# Reading a minibinder interface on ribosome hibernation promoting factor

The target is bacterial ribosome hibernation promoting factor, or possibly one domain of it: MRVTFTARHFKASEQLRQYAENEVKKLKKFFDGIVDCDVILTKQRANCTVEITINVHNSVLPVKETSDDFFKSIDLAVEKMERQLKKYKEKLRGHPRKKLSESIPIVKEEKEKIEQI

The starting design is a 79-residue minibinder: MESIAEKLDRITREYNAAMAREEGKRGPAANRRKREIFYRFMRQMGKLAEEAEADPELSARIDKEKNKGLAYFKRLMNQ

The site centres on two helical stretches of the target, one bearing Gln15 and Tyr19, the other Phe71, Lys72 and Asp75. The binder's second helix lies mainly against the latter and its third against the former. Below, residues belong to the binder unless labelled as the target's.

Every structure and binding outcome here is computed rather than measured. Each variant is built on and compared with the reference, the best design so far, which begins as the starting design.

## p.Glu50Asp + p.Lys66Gln

Glu50, in helix 2, has no steady target contact, while Lys66, in helix 3, rests against target Gln15. For this pair, predicted binding is lower.

Asp50 stays out of contact and Gln66 keeps the packing. Losing lysine's charge or reach may matter, but the contacts don't show why.

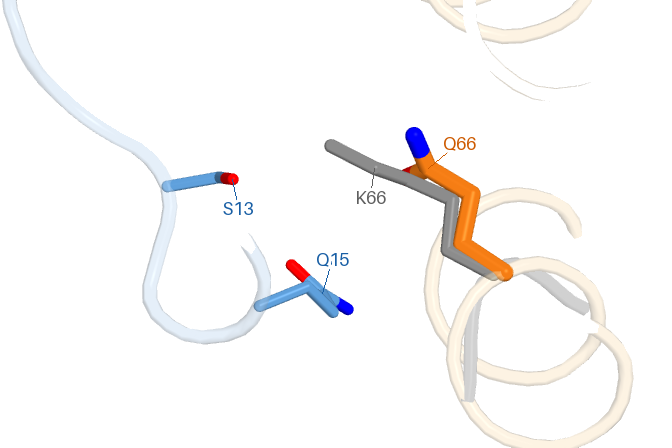
The p.Lys66Gln swap near target Ser13 and Gln15, with the old side chain gray, the new one orange and target residues blue. In every panel, a dashed line is a polar contact in that particular model; only those that persist from model to model count as bonds in the text.

## p.Glu36Met + p.Asp63Glu

Glu36 in helix 2 forms a salt bridge with target Lys72, and Asp63 in helix 3 hydrogen-bonds to target Gln15. The variant is a worse predicted binder than the reference.

Glu63 keeps the hydrogen bond, but neutral Met36 loses touch with the target. The missing charge pair is one plausible cost.

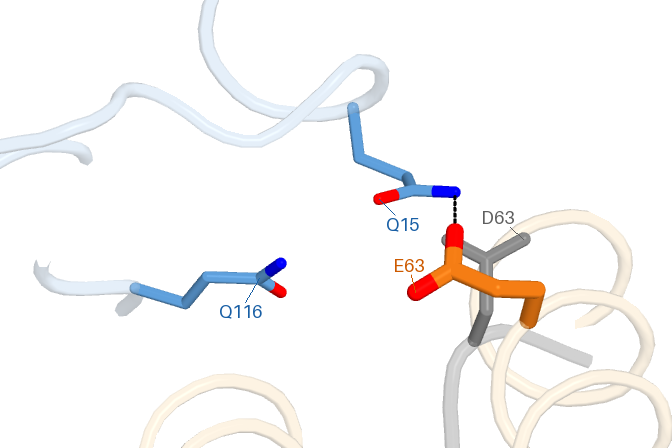
The p.Asp63Glu swap with target Gln15 and Gln116.

## p.Phe38Glu + p.Lys74Gln

Phe38 in helix 2 lies against target Tyr19 and Phe71, while Lys74 in helix 3 grazes target Gln18 and Asn22. The prediction is a large setback.

No reliable bound arrangement emerges. A carboxylate against two aromatic rings would give up water for little return, making Glu38 the likelier culprit.

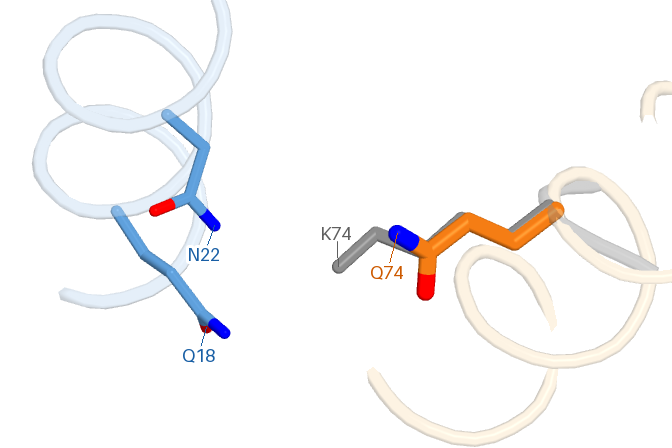
The p.Lys74Gln swap, overlaid on the reference pose, with target Gln18 and Asn22.

## p.Phe38Tyr + p.Glu50Ala

Phe38 touches those two target rings, and Glu50 has no regular partner. Predicted binding falls sharply.

The binder cannot be placed with confidence. Tyrosine adds only a hydroxyl, but that group may lack room or a partner here. Ala50 could also contribute.

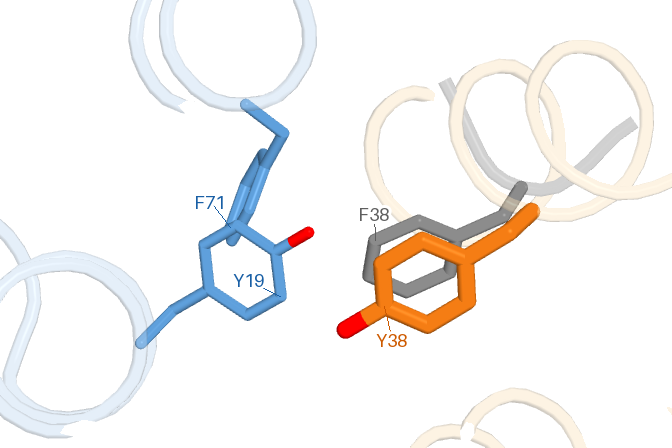
The p.Phe38Tyr swap with target Tyr19 and Phe71.

## p.Phe38Leu + p.Tyr39Thr

Phe38's neighbour Tyr39 lies across target Phe71, Lys72 and Asp75, hydrogen-bonding to the last. Replacing both rings gives a far worse predicted binder.

Its placement is uncertain. Threonine is probably too short to span Tyr39's three partners, and Leu38 trims the packing surface further.

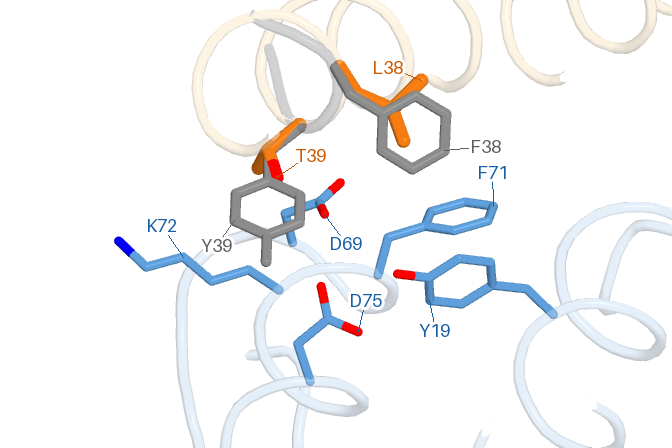
The p.Tyr39Thr and p.Phe38Leu swaps, overlaid on the reference pose, with target Tyr19, Asp69, Phe71, Lys72 and Asp75.

## p.Tyr39Phe + p.Phe73Met

Tyr39 supplies the hydrogen bond to target Asp75, and Phe73 in helix 3 leans on target Tyr19. The computed result is a major setback.

Phe39 keeps the packing but cannot make that bond, and Met73 has no lasting contact. Arg35 gains a salt bridge to target Asp75 and Leu70 reaches target Gln18, apparently without making up for these losses.

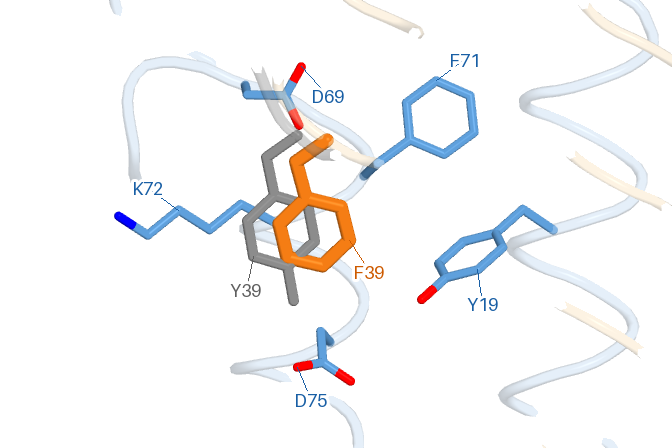
The p.Tyr39Phe swap with target Tyr19, Asp69, Phe71, Lys72 and Asp75.

## p.Phe38Leu + p.Met42Thr

Phe38 and Met42, a helical turn apart, both touch target Phe71. For this pair, predicted binding is higher, and it becomes the reference.

Leu38 only brushes target Tyr19. Thr42 keeps target Phe71 and hydrogen-bonds to target Asp69, while Leu70 gains contact with target Phe71 and Asp63 loses its bond to target Gln15. Smaller side chains may let the helices settle differently, though neither swap can be credited alone. Leu38 is evidently tolerated, which casts suspicion on Thr39 in the earlier pairing.

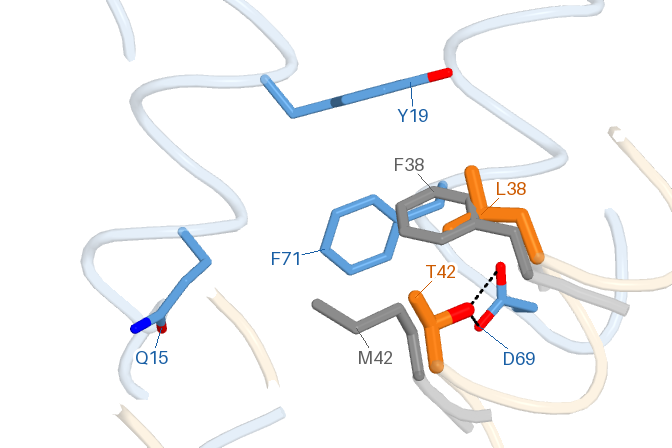
The p.Met42Thr and p.Phe38Leu swaps with target Gln15, Tyr19, Asp69 and Phe71.

## p.Glu50Gln + p.Leu70Arg

Glu50 now grazes target Lys43, and Leu70 in helix 3 nestles among target Gln15, Tyr19 and Phe71. The variant is predicted to bind far worse than the reference.

No dependable pose appears. Arginine probably pushes a bulky charge into a largely nonpolar spot.

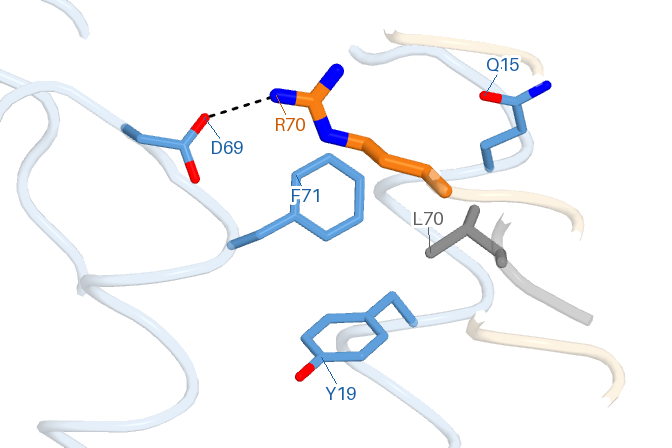
The p.Leu70Arg swap with target Gln15, Tyr19, Asp69 and Phe71.

## p.Lys66Ala + p.Phe73Trp

Lys66 hydrogen-bonds to target Ser13 and lies along target Gln15, while Phe73 just reaches target Tyr19. The prediction is a severe setback.

Ala66 still meets target Gln15 but loses the hydrogen bond, and Trp73 packs against target Tyr19. The lost bond or tryptophan's bulk may outweigh that added contact.

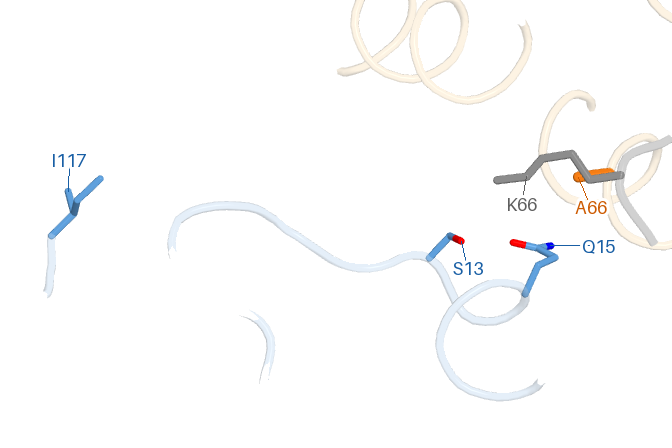
The p.Lys66Ala swap with target Ser13, Gln15 and Ile117.

## p.Arg43Phe + p.Asn67Asp

Arg43 in helix 2 packs and forms a salt bridge with target Asp68. Asn67 in helix 3 both touches and hydrogen-bonds to target Gln15. Predicted binding is much lower.

The complex is poorly defined. Phenylalanine cannot pair with a charge, and aspartate lacks asparagine's hydrogen-bond donor, so either swap could be responsible.

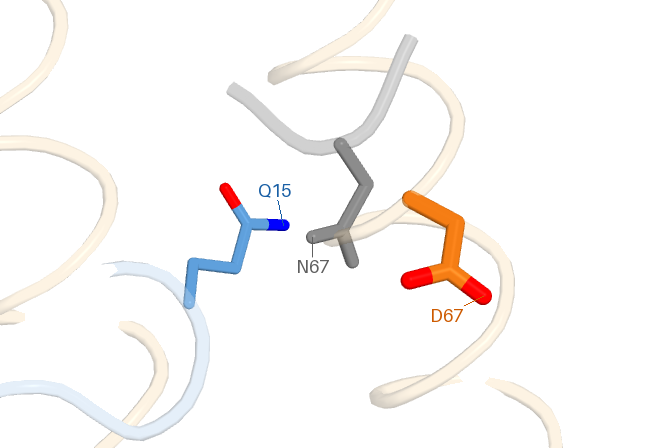
The p.Asn67Asp swap with target Gln15.

## p.Glu36Pro + p.Asp63His

In this reference, Glu36 only skims target Lys72, as Asp63 does target Gln15. The variant is a much poorer predicted binder.

It finds no convincing pose. Proline lacks the backbone NH that helices rely on and may distort helix 2, although His63 is not cleared.

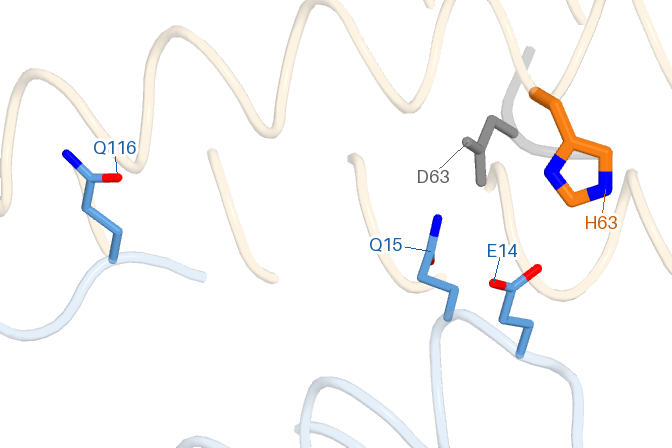
The p.Asp63His swap with target Glu14, Gln15 and Gln116.

## p.Thr42Glu + p.Lys66Leu

Thr42 bonds to target Asp69 and touches target Phe71; Lys66 engages target Ser13 and Gln15. The computed outcome is a large step back.

The binder's position is unresolved. Glu42 would probably repel target Asp69, and leucine cannot replace lysine's hydrogen bond.

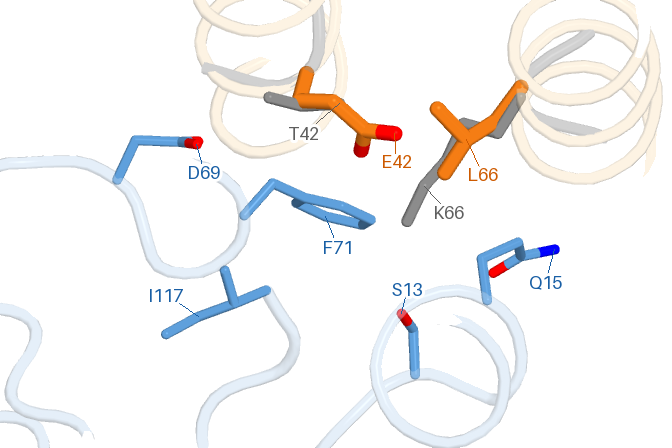
The p.Thr42Glu and p.Lys66Leu swaps, overlaid on the reference pose, with target Ser13, Gln15, Asp69, Phe71 and Ile117.

## p.Thr42Met + p.Lys74Tyr

Thr42 contacts target Asp69 and Phe71, while Lys74 has no steady partner. Predicted binding rises, and this variant becomes the reference, retaining Leu38.

The restored Met42 packs against target Gln15 and Phe71. Tyr74 lies against target Tyr19 and Asn22 and hydrogen-bonds to target Glu23. Asp63 regains its bond to target Gln15, and Phe73 its packing with target Tyr19. Lost are Arg43's packing with target Asp68, Lys66's bond to target Ser13 and Leu70's contact with target Phe71.

Tyrosine's ring and hydroxyl plausibly suit this mixed aromatic and polar patch, but Met42 may share the credit.

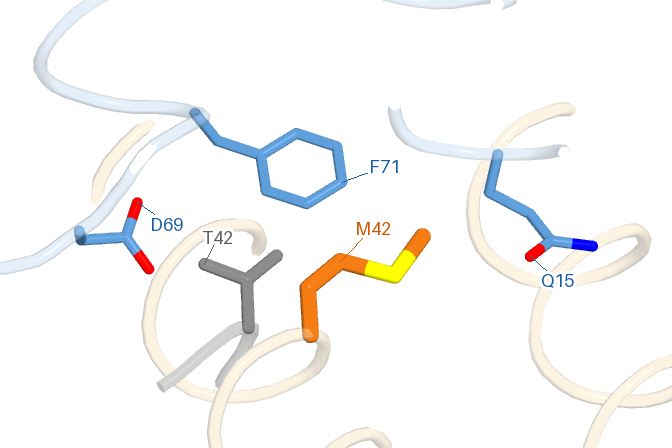
The p.Thr42Met swap with target Gln15, Asp69 and Phe71.

## p.Met42Glu + p.Arg43Lys

Met42 spans target Gln15 and Phe71, and Arg43 pairs with target Asp68. The variant is predicted to be far weaker than the reference.

Lys43 preserves the salt bridge and Tyr74 adds packing with target Glu23, but Glu42 keeps only target Phe71. As before, an acid near target Asp69 is the likely problem.

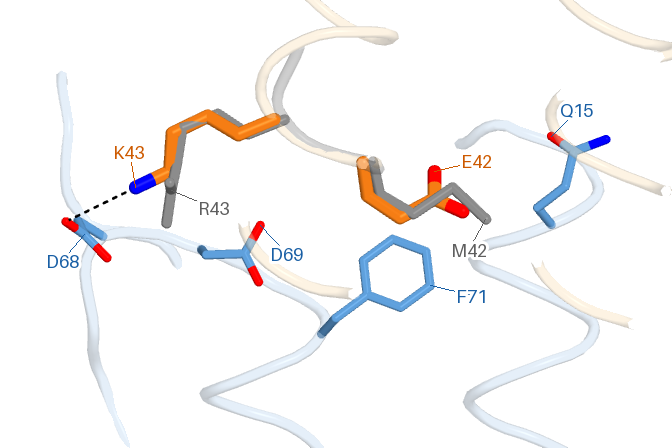
The p.Met42Glu and p.Arg43Lys swaps with target Gln15, Asp68, Asp69 and Phe71.

## p.Leu38Met + p.Tyr39Arg

Leu38 rests on target Tyr19, and Tyr39 covers target Phe71, Lys72 and Asp75. The predicted change is about neutral, so the reference stays.

Met38 reaches both target rings. Arg39 packs along target Phe71 and Lys72 and forms a salt bridge with target Asp75, seemingly covering both of tyrosine's jobs. Arg35 gains a hydrogen bond to target Tyr19 and a salt bridge to target Glu23, perhaps offset by nearing positively charged target Lys26.

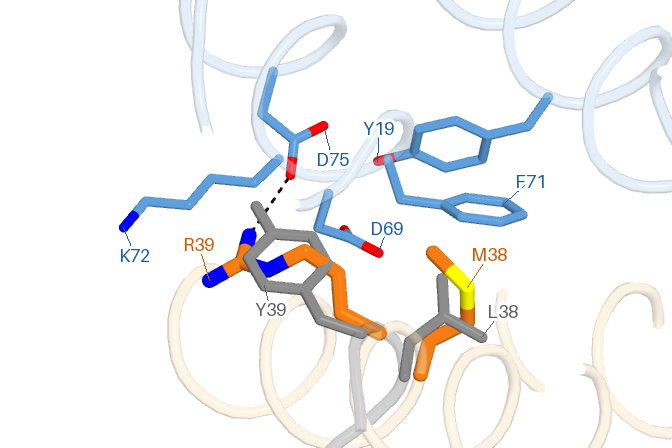
The p.Tyr39Arg and p.Leu38Met swaps with target Tyr19, Asp69, Phe71, Lys72 and Asp75.

## p.Arg35Met + p.Met42Ile

Arg35 in helix 2 grazes target Asp75, while Met42 meets target Gln15 and Phe71. Predicted binding drops steeply.

No trustworthy pose results. Branching alone is a poor explanation, since threonine was accepted at 42. Isoleucine may lack both threonine's hydroxyl and methionine's flexibility, or the charge at 35 may matter.

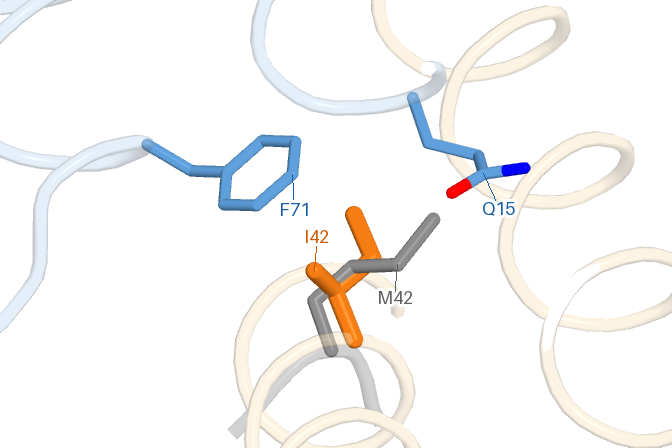
The p.Met42Ile swap, overlaid on the reference pose, with target Gln15 and Phe71.

## p.Leu38Val + p.Asp63Glu

Leu38 touches target Tyr19, and Asp63 hydrogen-bonds to target Gln15. This variant is a far worse predicted binder.

Its docking is uncertain. Valine is shorter and less comfortable in a helix than leucine, but Glu63 also appeared in an earlier losing pair, so blame stays divided.

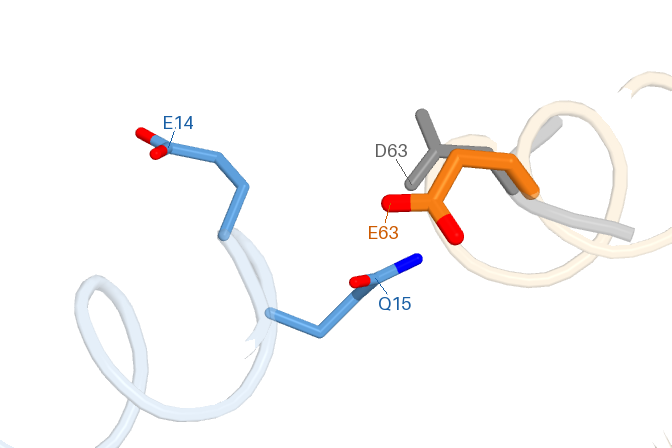
The p.Asp63Glu swap with target Glu14 and Gln15.

## p.Arg35Lys + p.Asn67Ser

Arg35 lightly touches target Asp75, and Asn67 packs and bonds with target Gln15. The prediction is roughly a tie, and neither swap is kept.

Lys35 packs against target Asp75, and Ser67 keeps the hydrogen bond without the packing. Asp63 gains a backbone hydrogen bond with target Gln15, and Leu70 meets target Tyr19. Preserving the charge and the donor probably explains the tolerance.

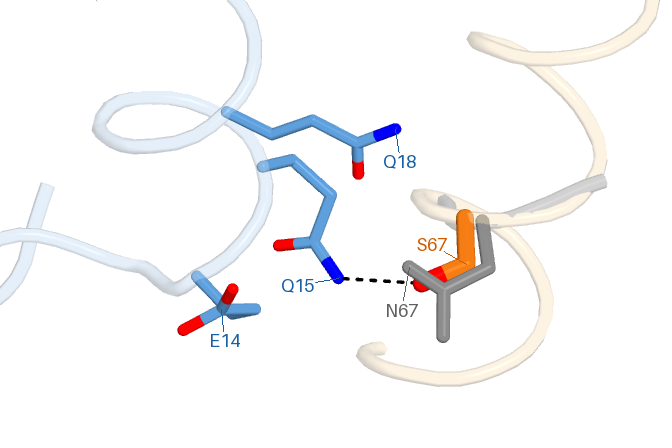
The p.Asn67Ser swap with target Glu14, Gln15 and Gln18.

## p.Tyr39Asn + p.Asp63Arg

Tyr39 spans target Phe71, Lys72 and Asp75, while Asp63 bonds to target Gln15. Predicted binding is much lower.

The binder shifts: Asn39 retains only target Phe71, and Arg63 scarcely reaches target Gln15. Losing hydrogen bonds from both helices may loosen the fit.

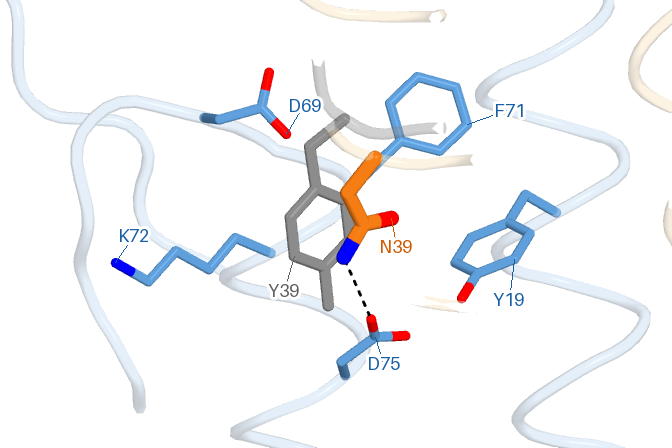
The p.Tyr39Asn swap with target Tyr19, Asp69, Phe71, Lys72 and Asp75.

## The final design

The best design is the p.Thr42Met + p.Lys74Tyr variant: MESIAEKLDRITREYNAAMAREEGKRGPAANRRKREILYRFMRQMGKLAEEAEADPELSARIDKEKNKGLAYFYRLMNQ

Because position 42 returns to methionine, its net change is p.Phe38Leu + p.Lys74Tyr. It is predicted to bind far better than the starting design, with a confidently modelled interface.

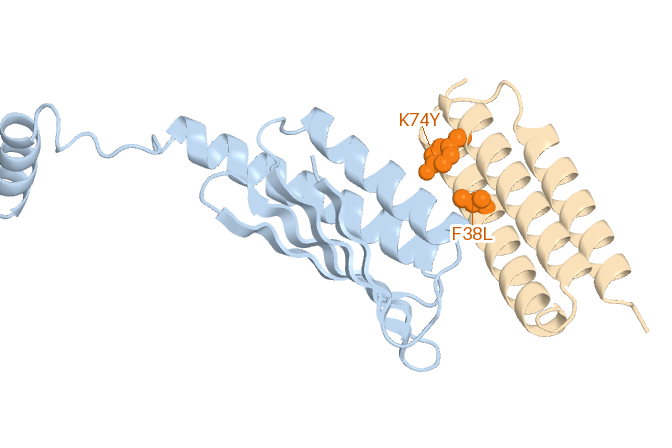
The whole final complex, with the target pale blue, the binder pale orange and side chains that differ from the start as orange spheres.

## What this target wants from a binder

Since swaps always come in pairs, these preferences are inferences. On helix 2, the predictions favor leucine or methionine at 38 against target Tyr19, and a long side chain at 39, tyrosine or arginine, that covers target Phe71 and bonds to target Asp75. Position 42 suits methionine or threonine beside target Phe71, and 43 a positive charge facing target Asp68.

On helix 3, they favor Asp63, Lys66, a small hydrogen-bond donor at 67 and Leu70 around target Gln15. Phe73 and Tyr74 cover target Tyr19, with Tyr74 also bonding to target Glu23.

The predictions argue against acids at 38, 42 or 67, short side chains at 39, arginine at 70 and proline within helix 2.